Designing a nanobody against a RuvB-like helicase

The surface this nanobody covers on its target, a RuvB-like helicase from jawed vertebrates, is mostly helical, a patch of leucines and isoleucines bordered by polar and charged side chains. Nothing was tested at the bench: every structure and every effect on binding is a model's prediction.

Target sequence: MPMLEREIIKIRAQTEGISISEEALNHLGEIGTKTTLRYSVQLLTPANLLAKINGKDSIEKEHVEEISELFYDAKSSAKILADQQDKYMK

Starting nanobody: QVQLVESGGGLVQAGDSLRLSCAASGRTEDDFADGWFRQALGKEREFVAVIILIINRPYYTDSVKGRFTISRDNAKNTVYLQMNSLKPEDTAVYYCARSSGRSTSGRSVTAAFDYWGQGTQVTVSS

Modelled complex:
């Protein structure tokens, strides 16, 4: 249920001292439902840094969207490169 | 404990290019972001460029967009700042910094960074 995952994510944000808008929090809850709660919680720290880079006091929905899209692609790409490097270097 | 050492600073003329390097040593498993910051005389330290490592995406302060490029060499555990078309306004002490992702208090980009180098002076004359 997105409400339960939303509340767990909210508690984690509070514990880390991360300010997050209601819309962004709802979006993270939806992401967690469609993927995993662990994945959605992992987005908080990079989204928070992105908010600061953009001069915002709180994580907005746009920050979550940017991080979630790029986080998955970058993680997959880094693994592929690491596997290829190991294979061809030894 | 991680130690960060900047190099490549110096005195150059407006329009010149300069490349800063930041070599990291010591053990760390918590590489979340790398950054370059600068502090001009009489001003507060400001972010210049940041890479968020897990998405491999660079971000720049407005005044350096199109002129500066942050990059990293994972094999050497080294972060670079390529500075092109330098202006006198770029004169500052440049610091490299690293974030473990555990420091979240404060409102500034600077507050997110745990480890800091000692700084390297960049001076751009007219």
């Amino acid at each position: 249920m997105p409400m339960l995952e939303r509340e767990i994510i909210k508690i984690r944000a509070q514990t880390e001292g991360i300010s997050i808008s209601e819309e962004a929090l709802n979006h993270l809850g939806e992401i967690g439902t469609k993927t995993t709660l662990r994945y959605s919680v992992q987005l908080l720290t990079p989204a928070n840094l992105l908010a600061k880079i953009n001069g915002k006091d709180s994580i907005e929905k746009e920050h979550v969207e940017e991080i979630s899209e790029l986080f998955y692609d970058a993680k997959s790409s880094a693994k592929i490169l690491a596997d290829q490097q190991d294979k061809y270097m030894k | 404990q991680v130690q960060l050492v900047e190099s490549g600073g110096g005195l150059v003329q407006a329009g010149d290019s300069l490349r800063l390097s930041c070599a990291a040593s010591g053990r760390t498993e918590d590489d979340f972001a790398d950054g370059w910051f600068r502090q001009a005389l009489g001003k507060e330290r400001e972010f210049v460029a940041v890479i968020i490592l897990i998405i491999n995406r660079p971000y720049y302060t407005d005044s350096v967009k199109g002129r500066f490029t942050i990059s990293r060499d994972n094999a050497k555990n080294t972060v670079y700042l390529q500075m092109n078309s330098l202006k006198p306004e770029d004169t500052a002490v440049y610091y490299c910094a690293r974030s473990s992702g555990r420091s979240t208090s404060g409102r500034s980009v600077t507050a997110a960074f745990d480890y800091w180098g000692q700084g390297t002076q960049v001076t751009v004359s007219s």

Numbering runs sequentially along each chain, without an antibody scheme. At the start, the binder's CDR1 lays F32 against target T45, P46 and L49. CDR2 covers the hydrophobic patch, with R57 and Y59 reaching target E66, while CDR3 meets target E16, I18, K52, I53 and D57. Each step makes one or more substitutions in the binder and is compared with the running best.

What does G106A, which adds a methyl group in CDR3, do?

Prediction: The variant is a better predicted binder and becomes the running best. The backbones of binder residues 106 and 104 give up their hydrogen bonds to target K52. The alanine only brushes target N48 and K52, while binder I52 gains contact with target I67. Alanine is less flexible than glycine, so it may steady the loop.

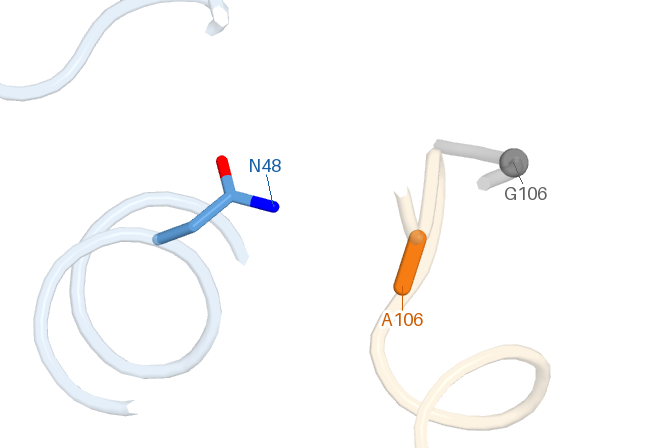
G106A near target N48, with the old binder laid onto the new pose, the old side chain gray, the new one orange and target residues blue. Here and below, any dashes link polar atoms that lie close in one sampled model; only those that persist from model to model count as bonds in the text.

What follows from I54V, a shorter hydrophobic side chain in CDR2?

Prediction: It ranks about the same, and I54 stays. The isoleucine rests on target P46, whereas valine meets target F71, and binder I52 loses target I67. One nonpolar contact seems to substitute for another.

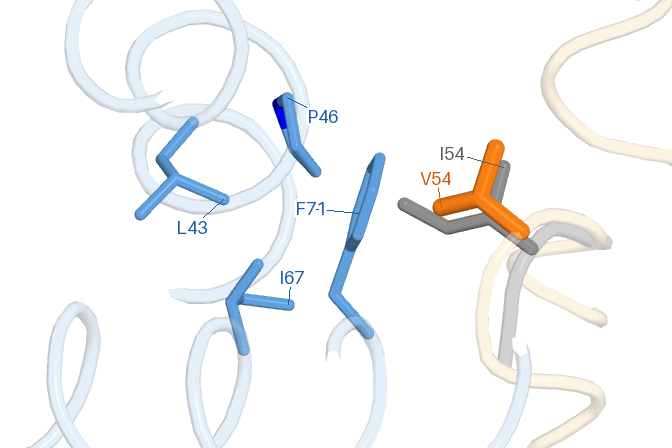
I54V among target L43, P46, I67 and F71.

How do I52T and Y59Q in CDR2 fare with S108L in CDR3?

Prediction: The variant ranks far worse, and the model cannot place it reliably. Binder I52 had touched target I67, and Y59 had covered target L50 and I53 while hydrogen-bonding to E66. Smaller polar replacements plausibly suit that oily surface poorly, but S108L, near target K52, could also be responsible.

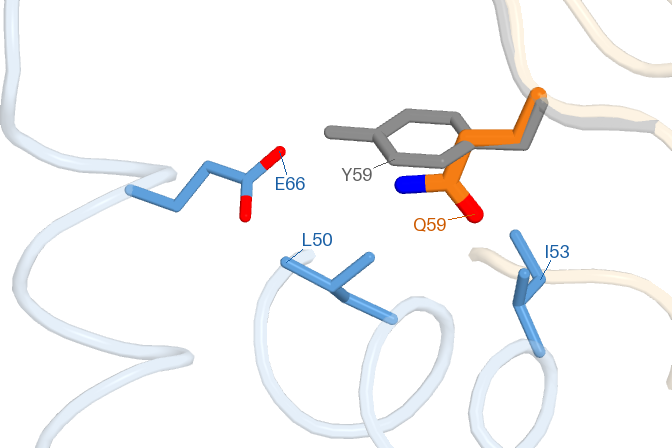
Y59Q near target L50, I53 and E66, with the variant laid onto the earlier pose.

What about R57E and Y59A in CDR2, with G101D in CDR3?

Prediction: This is a much poorer predicted binder, with no dependable pose. Binder R57 had formed salt bridges with target E66 and E69, which a glutamate would probably repel. The variant also removes the Y59 ring and adds a charge near target T45, so the blame cannot be assigned.

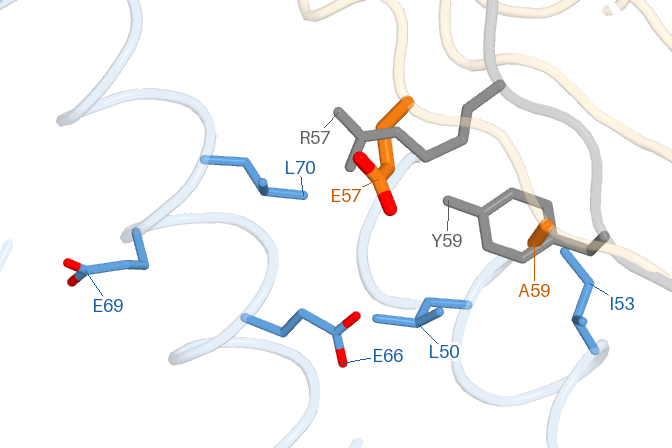
Y59A and R57E with target L50, I53, E66, E69 and L70.

What happens with I55L and R57Y in CDR2, plus F113T in CDR3?

Prediction: The combination is expected to hurt badly, and its placement is uncertain. Binder I55 had leaned on target I67, and F113 had grazed target L49. Tyrosine cannot reproduce the salt bridges of R57, one possible cause among the three substitutions.

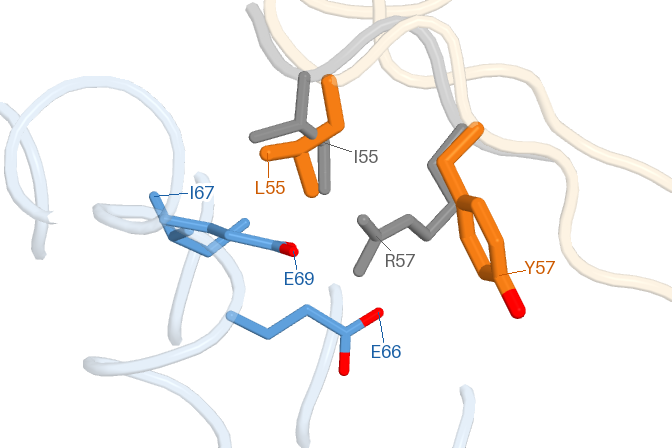
I55L and R57Y near target E66, I67 and E69, with the variant laid onto the earlier pose.

How does S108E, an acid in CDR3, affect the design?

Prediction: The modelled interaction gets far weaker. The serine only skims target K52. Glutamate might seem a natural partner for that lysine, but no trustworthy pose emerges, and such a light original contact does not explain the loss.

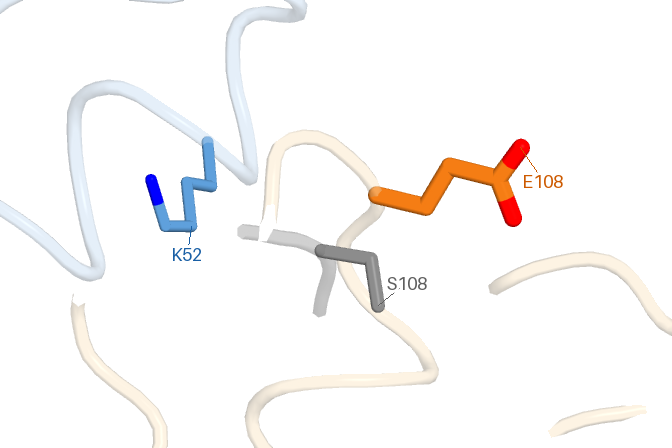
S108E beside target K52.

And S108I, a hydrophobic side chain at the same spot?

Prediction: It also ranks far worse, again without a settled pose near target K52. Since a charged and a nonpolar replacement both fare badly, the serine may matter for the shape of CDR3.

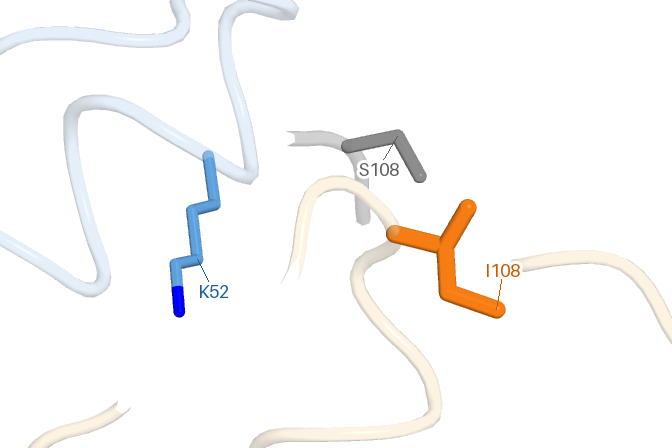
S108I beside target K52.

What comes of R57K in CDR2 together with T104A and S105G in CDR3?

Prediction: The variant is predicted to bind more tightly, and all three substitutions join the running best. K57 keeps the salt bridge to target E66, drops the one to E69 and lies against L70. A104 trades the threonine's hydrogen bond to target E16 for simple contact, still touching T45 and bonding to N48 through its backbone. G105 adds light contact with target G17 and I18. Elsewhere, binder F47 reaches target I53 and binder I52 leaves I67. Smaller side chains may help CDR3 settle, though no single substitution can be credited.

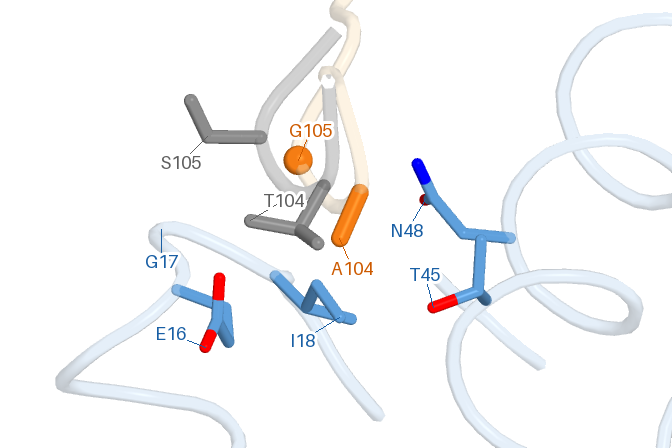
T104A and S105G with target E16, G17, I18, T45 and N48.

Where does A106T, a branched polar residue in CDR3, lead?

Prediction: It is a far poorer predicted binder. Threonine hydrogen-bonds to target N48, as the alanine's backbone did, but binder A104 comes away from target T45. Branching close to the backbone may disturb the loop's fit.

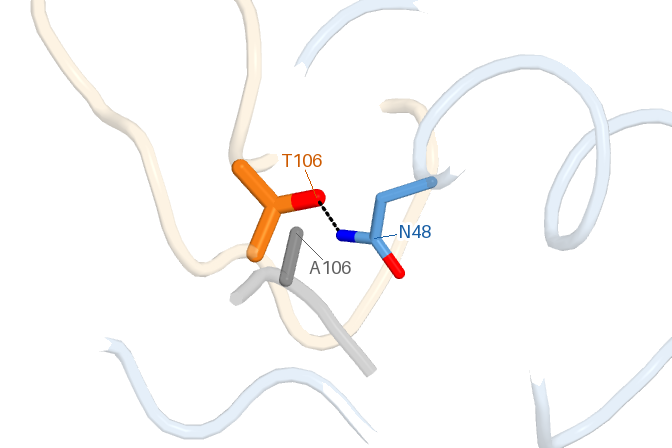
A106T beside target N48.

How do Y59G in CDR2 and A106Q and S108Q in CDR3 perform together?

Prediction: They rank much worse, leaving the binder's position unresolved. Glycine has nothing to replace the tyrosine's contacts with target L50, I53 and E66. The glutamines enlarge two positions, near target N48 and K52, already sensitive to substitution, so any of the three could contribute.

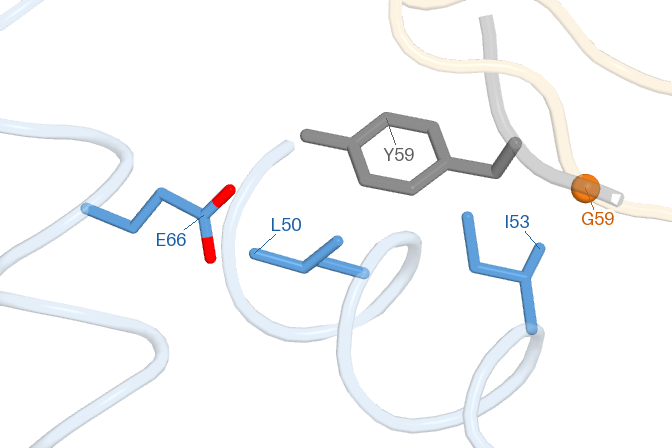
Y59G with target L50, I53 and E66.

What is the effect of F32Y and A33G in CDR1, with Y59N in CDR2?

Prediction: Binding is predicted to be far weaker, and no convincing pose is found. Binder F32 had covered target T45, P46 and L49, with A33 just reaching L49. Asparagine is probably too short to span the surface Y59 covers, but the CDR1 substitutions cannot be judged separately.

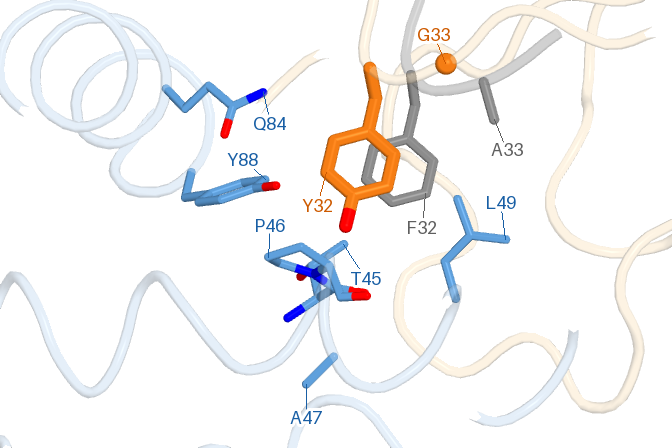
F32Y and A33G with target T45, P46, A47, L49, Q84 and Y88.

What does F32Q do on its own in CDR1?

Prediction: The modelled interaction gets stronger, and Q32 is carried forward. Glutamine keeps only target T45, releasing P46 and L49. In CDR2, binder I52 moves from target L49 to L50 and I67, and I55 gains I67. Binder F47 loses target I53, and I54 loses F71. Removing the ring may let CDR2 seat better on the hydrophobic patch.

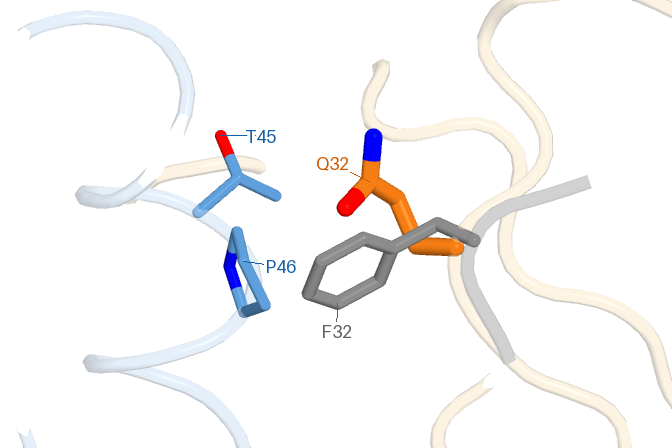
F32Q near target T45 and P46, with the old binder laid onto the new pose.

How does I55L, a change of branching in CDR2, fare alone?

Prediction: It ranks worse. Isoleucine touches target I67, while leucine spreads over E66, I67 and L70. Broader contact is not necessarily a better fit, and these contacts do not account for the decline.

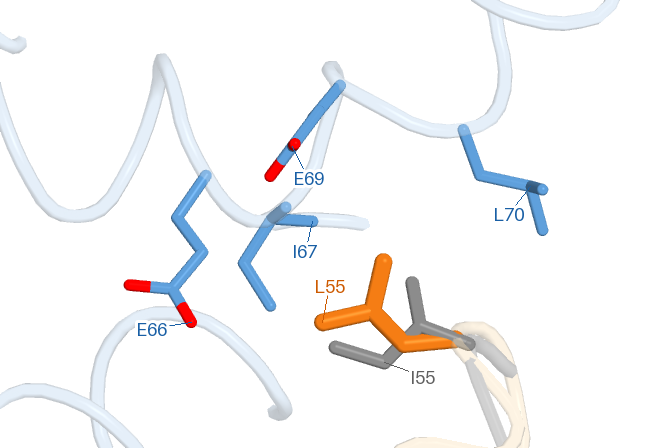
I55L with target E66, I67, E69 and L70.

What happens when G105R puts a positive charge in CDR3?

Prediction: The substitution is expected to hurt. Glycine lies lightly along target E16, G17, I18 and N48. Arginine presses against E16 without a salt bridge, and binder A104 loses target T45, suggesting that the bulk displaces the loop.

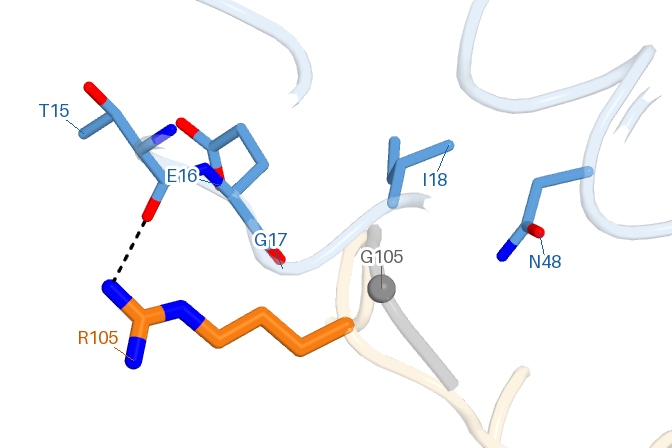
G105R with target T15, E16, G17, I18 and N48.

And A106R, one position along?

Prediction: The variant is predicted to bind more weakly. Arginine makes only glancing contact with target N48 and K52. The backbone hydrogen bonds from binder 104 and 106 to N48 disappear, as does the contact of A104 with target T45. Of the residues tried here, alanine appears to seat the loop best.

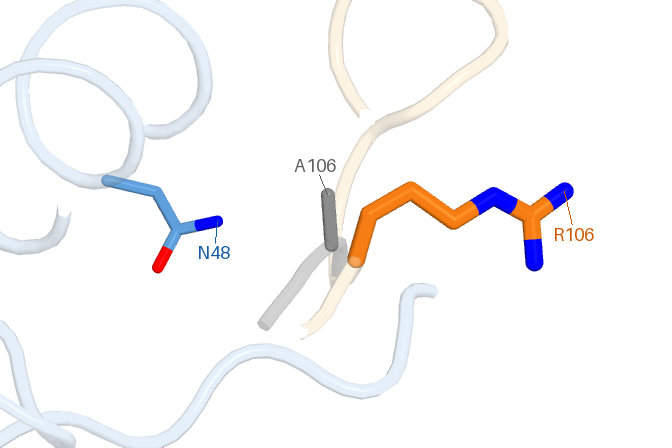
A106R beside target N48.

What results from I54A in CDR2 with G105T and F113M in CDR3?

Prediction: The variant ranks far worse, and the pose shifts. Binder 54 moves from target P46 to F71, T105 meets target G17, and M113 loses the faint touch on target L49. Binder R107 gains a salt bridge to target D57, and I55 and K57 reach target L70. These gains apparently cannot offset A104 leaving target E16 and T45, and I52 leaving I67. No substitution is isolated.

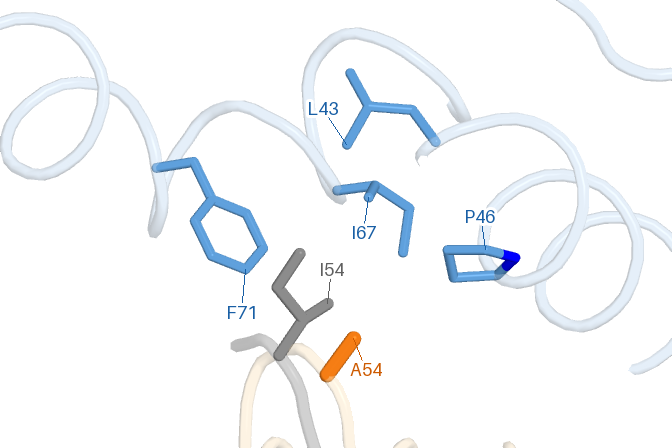
I54A among target L43, P46, I67 and F71.

How does K57Y, an aromatic ring for a charge in CDR2, turn out?

Prediction: It is a poorer predicted binder. The salt bridge to target E66 gives way to contact with L70. Binder I52 slides from target L50 and I67 to L49, while I55 adds L70 and F71. This acidic edge seems to prefer a positive partner.

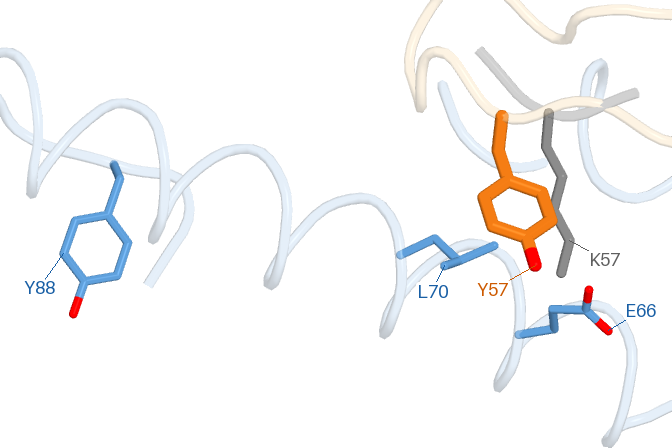
K57Y with target E66, L70 and Y88.

What do A33W in CDR1, I52M in CDR2 and A104Q in CDR3 do together?

Prediction: The modelled interaction gets much weaker, and the binder moves. W33 rests on target L49, M52 abandons target L50 and I67 for F71, and Q104 keeps target E16 but loses T45 and the bond to N48. Binder Q32 and I55 also lose their earlier partners, despite new contacts with target L49, L70 and A74. The combined bulk or altered shape may force the shift.

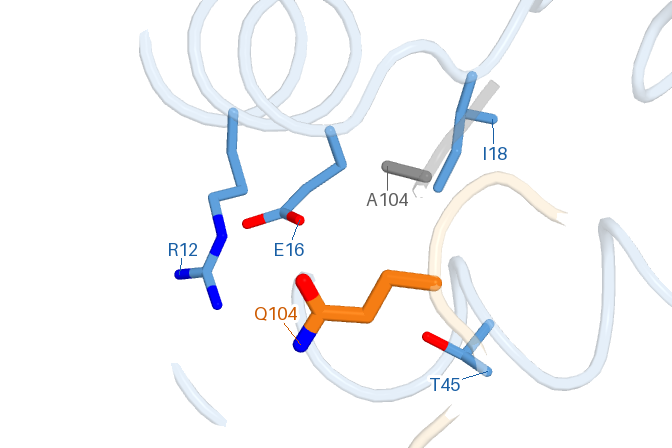
A104Q with target R12, E16, I18 and T45.

What about S108A, which removes just a hydroxyl from CDR3?

Prediction: It is expected to hurt greatly. Alanine skims target K52 as serine did, yet binder A104 loses target E16 and T45, and A106 loses its backbone bond to N48. Binder F47, I54 and I55 gain hydrophobic contacts elsewhere. With larger and smaller replacements all ranking far worse, the hydroxyl may help hold CDR3 in shape.

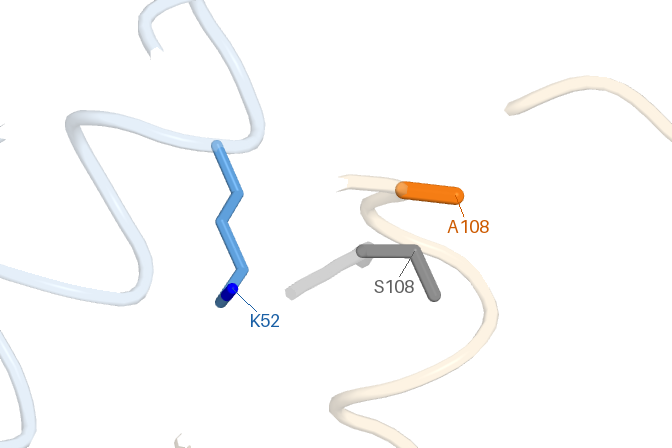
S108A beside target K52.

The best design overall carries F32Q, R57K, T104A, S105G and G106A. It is a far better predicted binder than the start, with a confidently modelled interface.

Final nanobody: QVQLVESGGGLVQAGDSLRLSCAASGRTEDDQADGWFRQALGKEREFVAVIILIINKPYYTDSVKGRFTISRDNAKNTVYLQMNSLKPEDTAVYYCARSSGRSAGARSVTAAFDYWGQGTQVTVSS

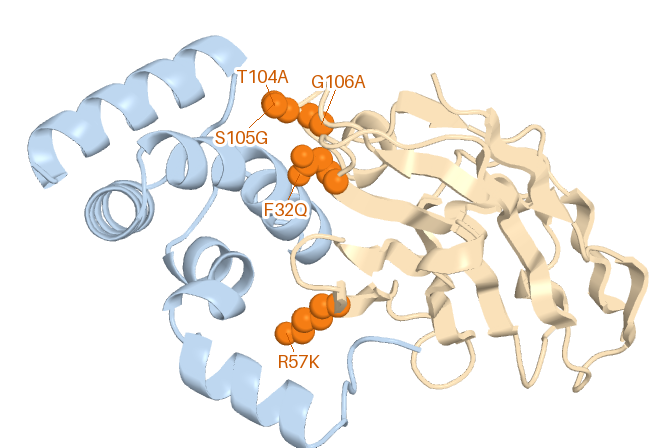
The final complex, with the target pale blue, the binder pale orange and side chains that differ from the start as orange spheres.

What does this target want from a binder?

The predictions favor branched hydrophobic residues over its nonpolar patch: binder V50 on target I53, I52 on L50 and I67, isoleucine or valine at 54, and isoleucine rather than leucine at 55. Binder V109 adds contact with target K52 and I53. Target E66 is best met by a positive residue at 57 and by Y59, whose ring also covers L50 and I53. Every variant lacking that tyrosine ranks far worse, though it was never replaced alone.

Near target T45, the predictions favor glutamine over phenylalanine at binder 32. Along target E16, T45 and N48, they favor a compact CDR3 with A104, G105 and A106, the alanines bonding to N48 through their backbones. They argue against long or branched side chains at 105 and 106, against losing the positive charge at 57, and against replacing S108, however little it touches the target.